The DUF2442 domain-containing protein posed a problem of mixed chemistry. Its site combined a strand with exposed backbone groups, nonpolar side chains, a serine-bearing loop, histidines and an acidic patch. A binder had to cover the greasy surface while replacing the hydrogen bonds that the polar groups would otherwise make with water.

Target sequence: MRTAVVYRTEAQKLKDEFEKANYNDAKDPQFEMCVFSDGKVAQRWLVGSGSCVWWDDIEDLYTVHIYAHPDYGTRVEWSDGKVEQL

Starting minibinder, 94 residues: SNVFRITREPLSPEKIKQVFDVLKDYAKEKFGDNPELYKKIIKALDGLEKKALKETMSSLDILIEMHKAVSEVNKEVGEVMIDNFDELMQPVLQ

All structures and binding changes here were computed rather than measured, and reflect a model's assessment of each predicted interface. Each mutant was built on, and compared with, the best design so far, called the template. Edited positions are always the binder's.

## Mutant 1: positions 86 and 90

Here D to M at position 86 and Q to T at position 90 were examined, both in helix 4. D86 had hydrogen-bonded to target W45 and H65, and Q90 to target S51. Predicted binding was diminished. The model could not place this binder reliably, leaving the loss of polar bonds a plausible but unconfirmed cause.

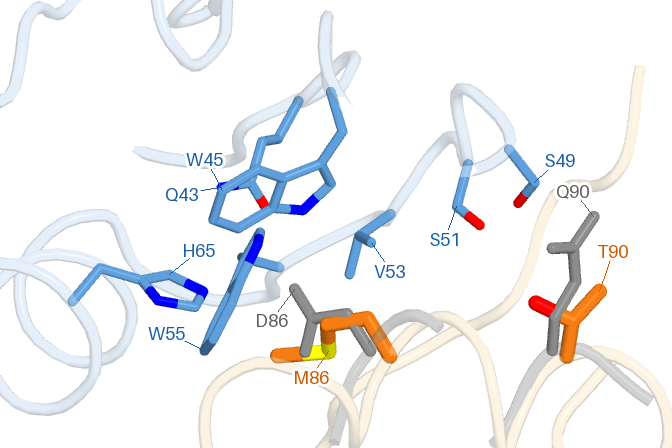
D to M at position 86 and Q to T at position 90 near target W45, S51 and H65, with old side chains gray, new ones orange and target residues blue. The close-ups each come from a single predicted structure, whose polar contacts are dashed; only those that persist from model to model count as bonds in the text.

## Mutant 2: positions 67 and 80

H to L at position 67, in helix 3, came with V to K at position 80, in helix 4. The old residues had only grazed target A68 and E19, respectively. The mutant was predicted to keep the template's affinity and was not adopted. L67 rested against A68 and K80 formed a salt bridge with E19, which perhaps only repaid the cost of stripping water from the charges.

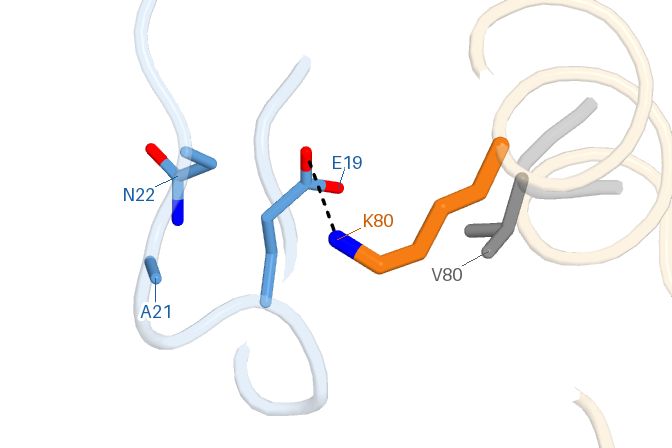
V to K at position 80, with target E19, A21 and N22.

## Mutant 3: position 6

I to W at position 6 altered the binder's N-terminal loop, where isoleucine had lain against target V53 and W55 and paired its backbone with target W54. With tryptophan, the binder ranked below the template in predicted binding. No dependable arrangement emerged; the indole may have been too bulky to let the backbones meet.

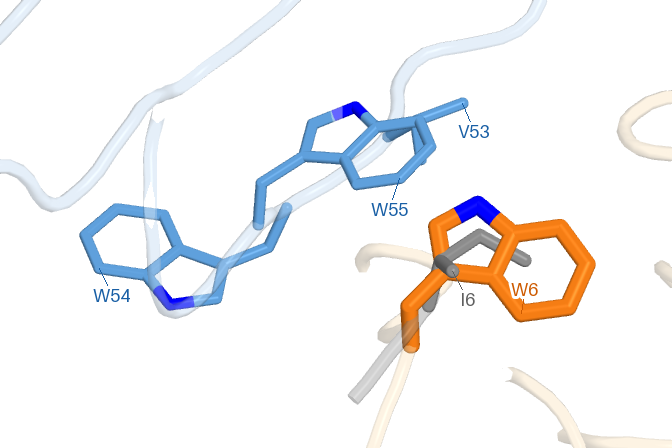
I to W at position 6, with target V53, W54 and W55.

## Mutant 4: positions 4 and 30

F to V at position 4 was paired with K to Q at position 30. F4 had made backbone hydrogen bonds with target C52 and W54 and touched target V53, while K30, in helix 1, had formed a salt bridge with target E19. The pair was modelled as strongly affinity-enhancing and became the template.

V4 kept the same contacts, and Q30 merely brushed target F18. Elsewhere, binder V3 reached target V53, binder E79 met target H69, and binder D83 gained a salt bridge with target R8. Valine branches at its beta carbon and favors an extended backbone, which may have suited pairing with the target strand, though neither edit was tested alone.

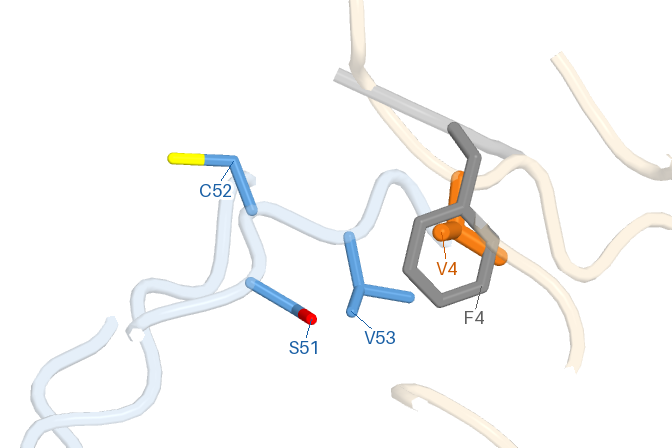
F to V at position 4, with target S51, C52 and V53.

## Mutant 5: position 82

Here I to H at position 82 was examined, replacing a helix 4 residue that had leaned on target V64. Predicted binding was essentially unaffected, and the template stayed. Histidine hydrogen-bonded to target H69 and the V64 backbone. Losses nearby, including the salt bridge from binder E79 to target K15, may have offset those gains.

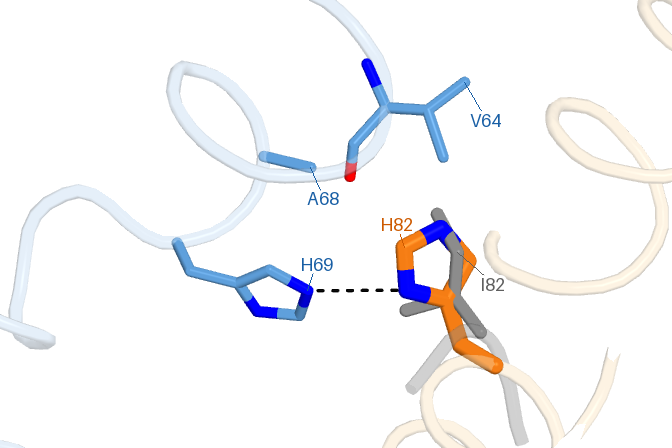
I to H at position 82, with target V64, A68 and H69.

## Mutant 6: position 6

I to W at position 6 was repeated on the template carrying V4 and Q30, where I6 still sat against target V53 and W55. The mutant was predicted to lose much of its affinity. Again the binder could not be positioned with confidence, consistent with too little room for tryptophan in either background.

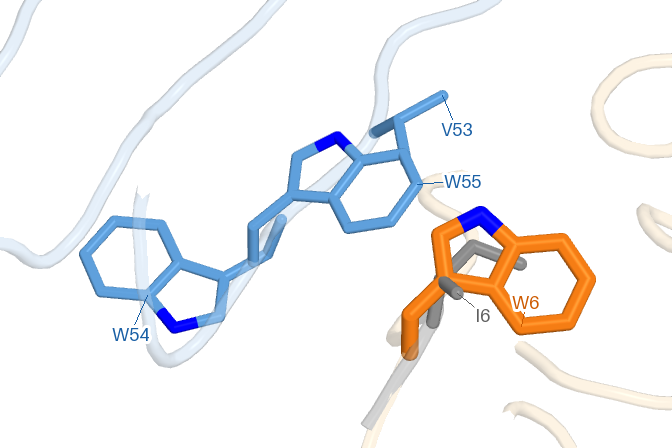
I to W at position 6, beside target V53, W54 and W55.

## Mutant 7: position 87

E to Q at position 87 neutralized a helix 4 residue that had hydrogen-bonded to the backbone and side chain of target S49. With glutamine, the binder ranked alongside the template in predicted binding and was set aside. Q87 kept the backbone bond and touched target S51, while binder Q90 lost its bond to that serine. The charge at position 87 appeared dispensable.

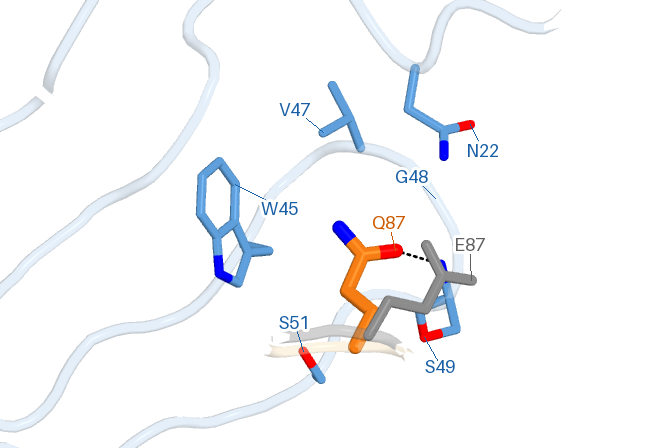
E to Q at position 87, with target G48, S49 and S51.

## Mutant 8: positions 4 and 86

V to Y at position 4 accompanied D to L at position 86. V4 had paired with the target strand, and D86 had hydrogen-bonded to target W45 and H65. This mutant was computed to be sharply affinity-lowering and gave no trustworthy complex. Leucine's side chain cannot accept hydrogen bonds, and tyrosine put a ring back at position 4, so either could have been responsible.

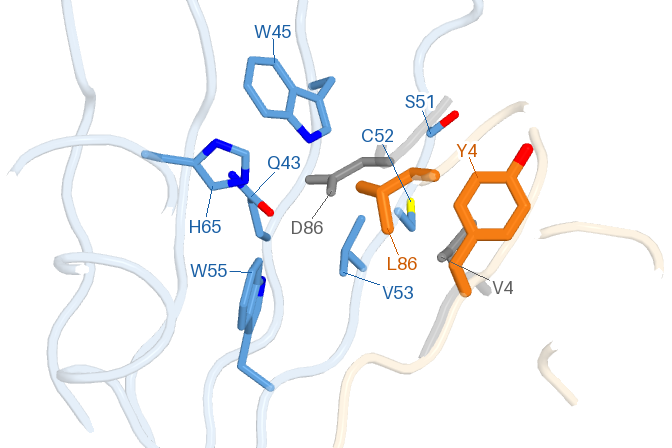
V to Y at position 4 and D to L at position 86, with target W45, C52, V53 and H65.

## Mutant 9: positions 3 and 8

Here V to G at position 3 and R to Y at position 8 were examined. V3 had covered target C52, V53 and W54, and binder R8 had formed salt bridges with target D57 and D60. Predicted binding was diminished. Glycine scarcely reached C52, while tyrosine kept a backbone hydrogen bond to target D56 but neither bridge. Lost packing, a looser loop and lost charge pairing were all plausible causes.

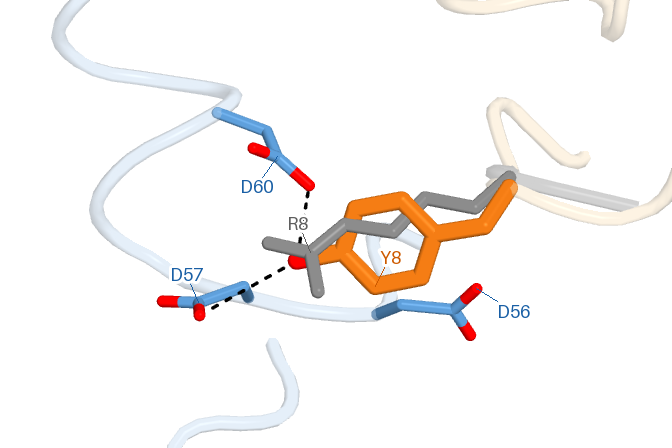
R to Y at position 8, with target D56, D57 and D60.

## Mutant 10: position 6

I to L at position 6 moved a single branch in the side chain facing target V53 and W55. The mutant was predicted to lose a great deal of affinity. Leucine kept both neighbors and the backbone pairing with target W54, so the contacts did not explain the drop. Isoleucine's exact shape, or its greater preference for an extended backbone, probably mattered.

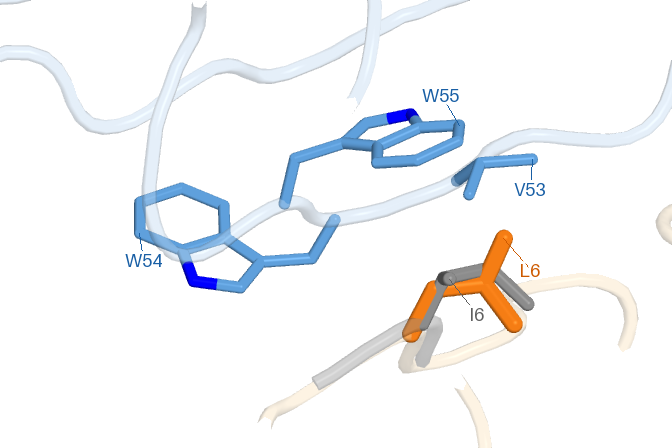
I to L at position 6, with target V53, W54 and W55.

## Mutant 11: positions 4 and 31

V to F at position 4 was combined with F to V at position 31. V4 had lain along the target strand, and F31, in helix 1, against target F18. With these edits, the binder ranked far below the template in predicted binding. Both positions kept their partners, and binder N2 gained a backbone bond with target C52, but binder V3 lost target V53. This fitted a preference for valine at position 4, although shrinking F31 may also have been costly.

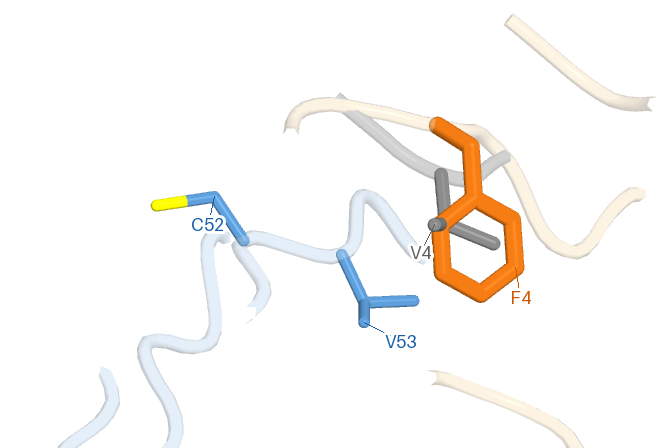
V to F at position 4, with target C52 and V53.

## Mutant 12: positions 6 and 79

I to M at position 6 came with E to S at position 79. I6 had contacted target V53 and W55; E79, in helix 4, had formed a salt bridge with target K15 and touched target H69. The pair was modelled as affinity-lowering. Methionine kept isoleucine's contacts, but serine hardly reached the target. Binder V4 also lost target V53, and binder R8 its bond to target D56, suggesting a less well seated loop. The two edits' effects could not be separated.

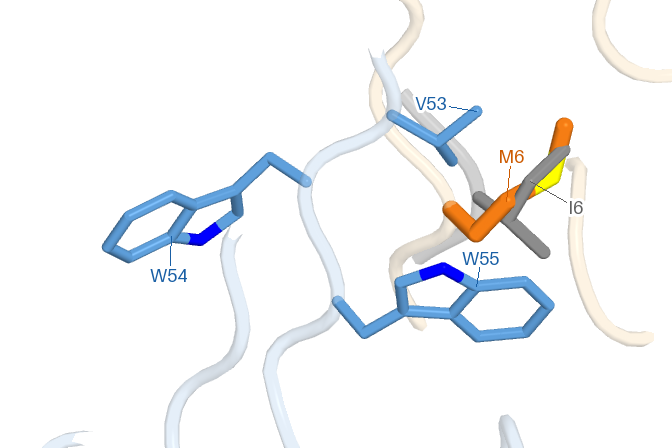
I to M at position 6, with target V53, W54 and W55.

## Mutant 13: positions 82 and 90

Here I to W at position 82 and Q to Y at position 90 were examined. I82 had rested on target V64, and Q90 had hydrogen-bonded to target S51. Predicted binding was greatly diminished, even though W82 bonded to target H69 and the V64 backbone, and Y90 to S51. Binder V3 and V4 both lost target V53, so the added bulk may have shifted the loop.

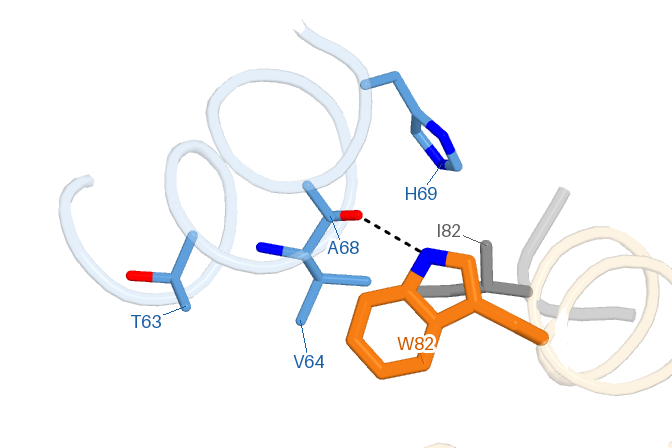
I to W at position 82, with target V64, A68 and H69.

## Mutant 14: positions 82 and 87

I to N at position 82 was joined by E to D at position 87. I82 had touched target V64, and E87 had hydrogen-bonded to target S49. The mutant was predicted to gain affinity and became the template.

N82 hydrogen-bonded to target H69 and the V64 backbone, while D87 held S49 and added a bond to target S51. Short polar side chains may have fitted these groups without crowding. Histidine and tryptophan had made the same bonds at position 82, so those bonds alone did not explain the gain, and neither edit could take sole credit.

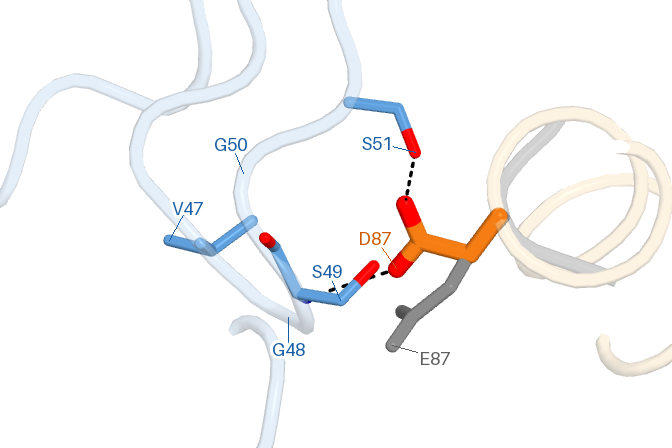
E to D at position 87, with target S49, G50 and S51.

## Mutant 15: positions 5 and 67

R to M at position 5 accompanied H to W at position 67. R5 had lain against target W54, and H67 had skimmed target A68 and H69. With both edits, the binder ranked alongside the template in predicted binding, and neither was kept. M5 still covered W54, suggesting that arginine's charge was unnecessary there, and W67 settled on A68 without evident benefit.

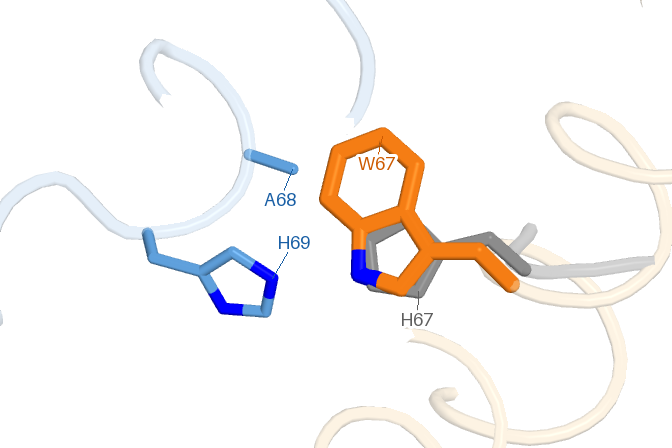
H to W at position 67, with target A68 and H69.

## Mutant 16: position 3

V to I at position 3 enlarged a loop residue that had touched target C52, V53 and W54. The edit was modelled as affinity-enhancing and was carried forward. Isoleucine contacted C52 and V53 but no longer W54, so no new partner explained the gain. Its extra carbon may have fitted the surface more closely while preserving beta branching.

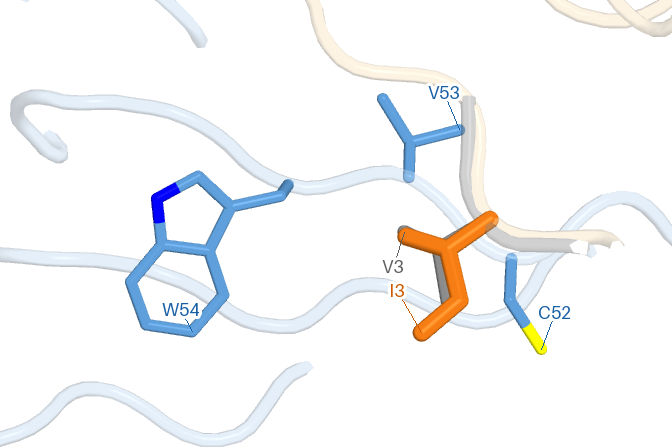
V to I at position 3, with target C52, V53 and W54.

## What the target favored

Mutant 16 was the best design overall, with a confidently modelled interface and predicted binding far above the start. It carried I3, V4, Q30, N82 and D87 as its changed residues.

Final sequence: SNIVRITREPLSPEKIKQVFDVLKDYAKEQFGDNPELYKKIIKALDGLEKKALKETMSSLDILIEMHKAVSEVNKEVGEVMNDNFDDLMQPVLQ

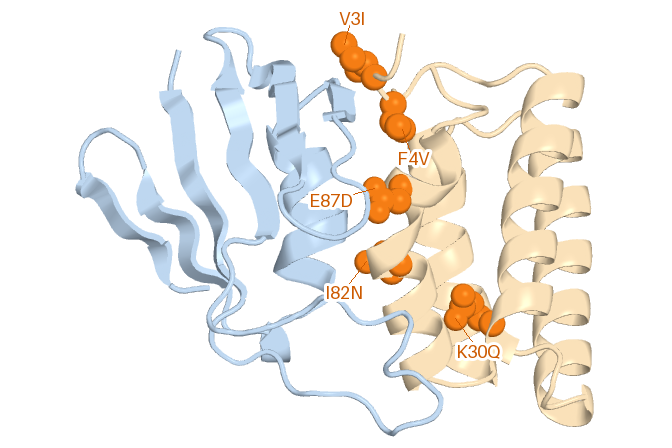
The whole final complex, with the target pale blue, the binder pale orange and side chains that differ from the start as orange spheres.

The predictions favored an extended binder segment paired with the backbone of target C52 and W54, carrying beta-branched side chains: isoleucine at position 3, valine at 4 and isoleucine at 6. Single edits supported positions 3 and 6, where even leucine at 6 was heavily penalized, while the case for valine rested on paired edits. Arginine at position 8 complemented target D57 and D60.

Along helix 4, the predictions favored compact hydrogen-bonding residues: N82 for target H69, D86 for target W45 and H65, and D87 for target S49 and S51. Binder Q90 also held target S51, and binder D83, never edited, engaged target R8, N24 and Y72.

Designs fared worse with aromatic rings at position 4, large aromatics at 82 and 90 together, or nonpolar residues at 86, although all of these came in paired edits. Added contacts at positions 67 and 80 brought no evident benefit. Overall, the predictions rewarded close fit at the strand and well-matched polar groups more than extra bulk.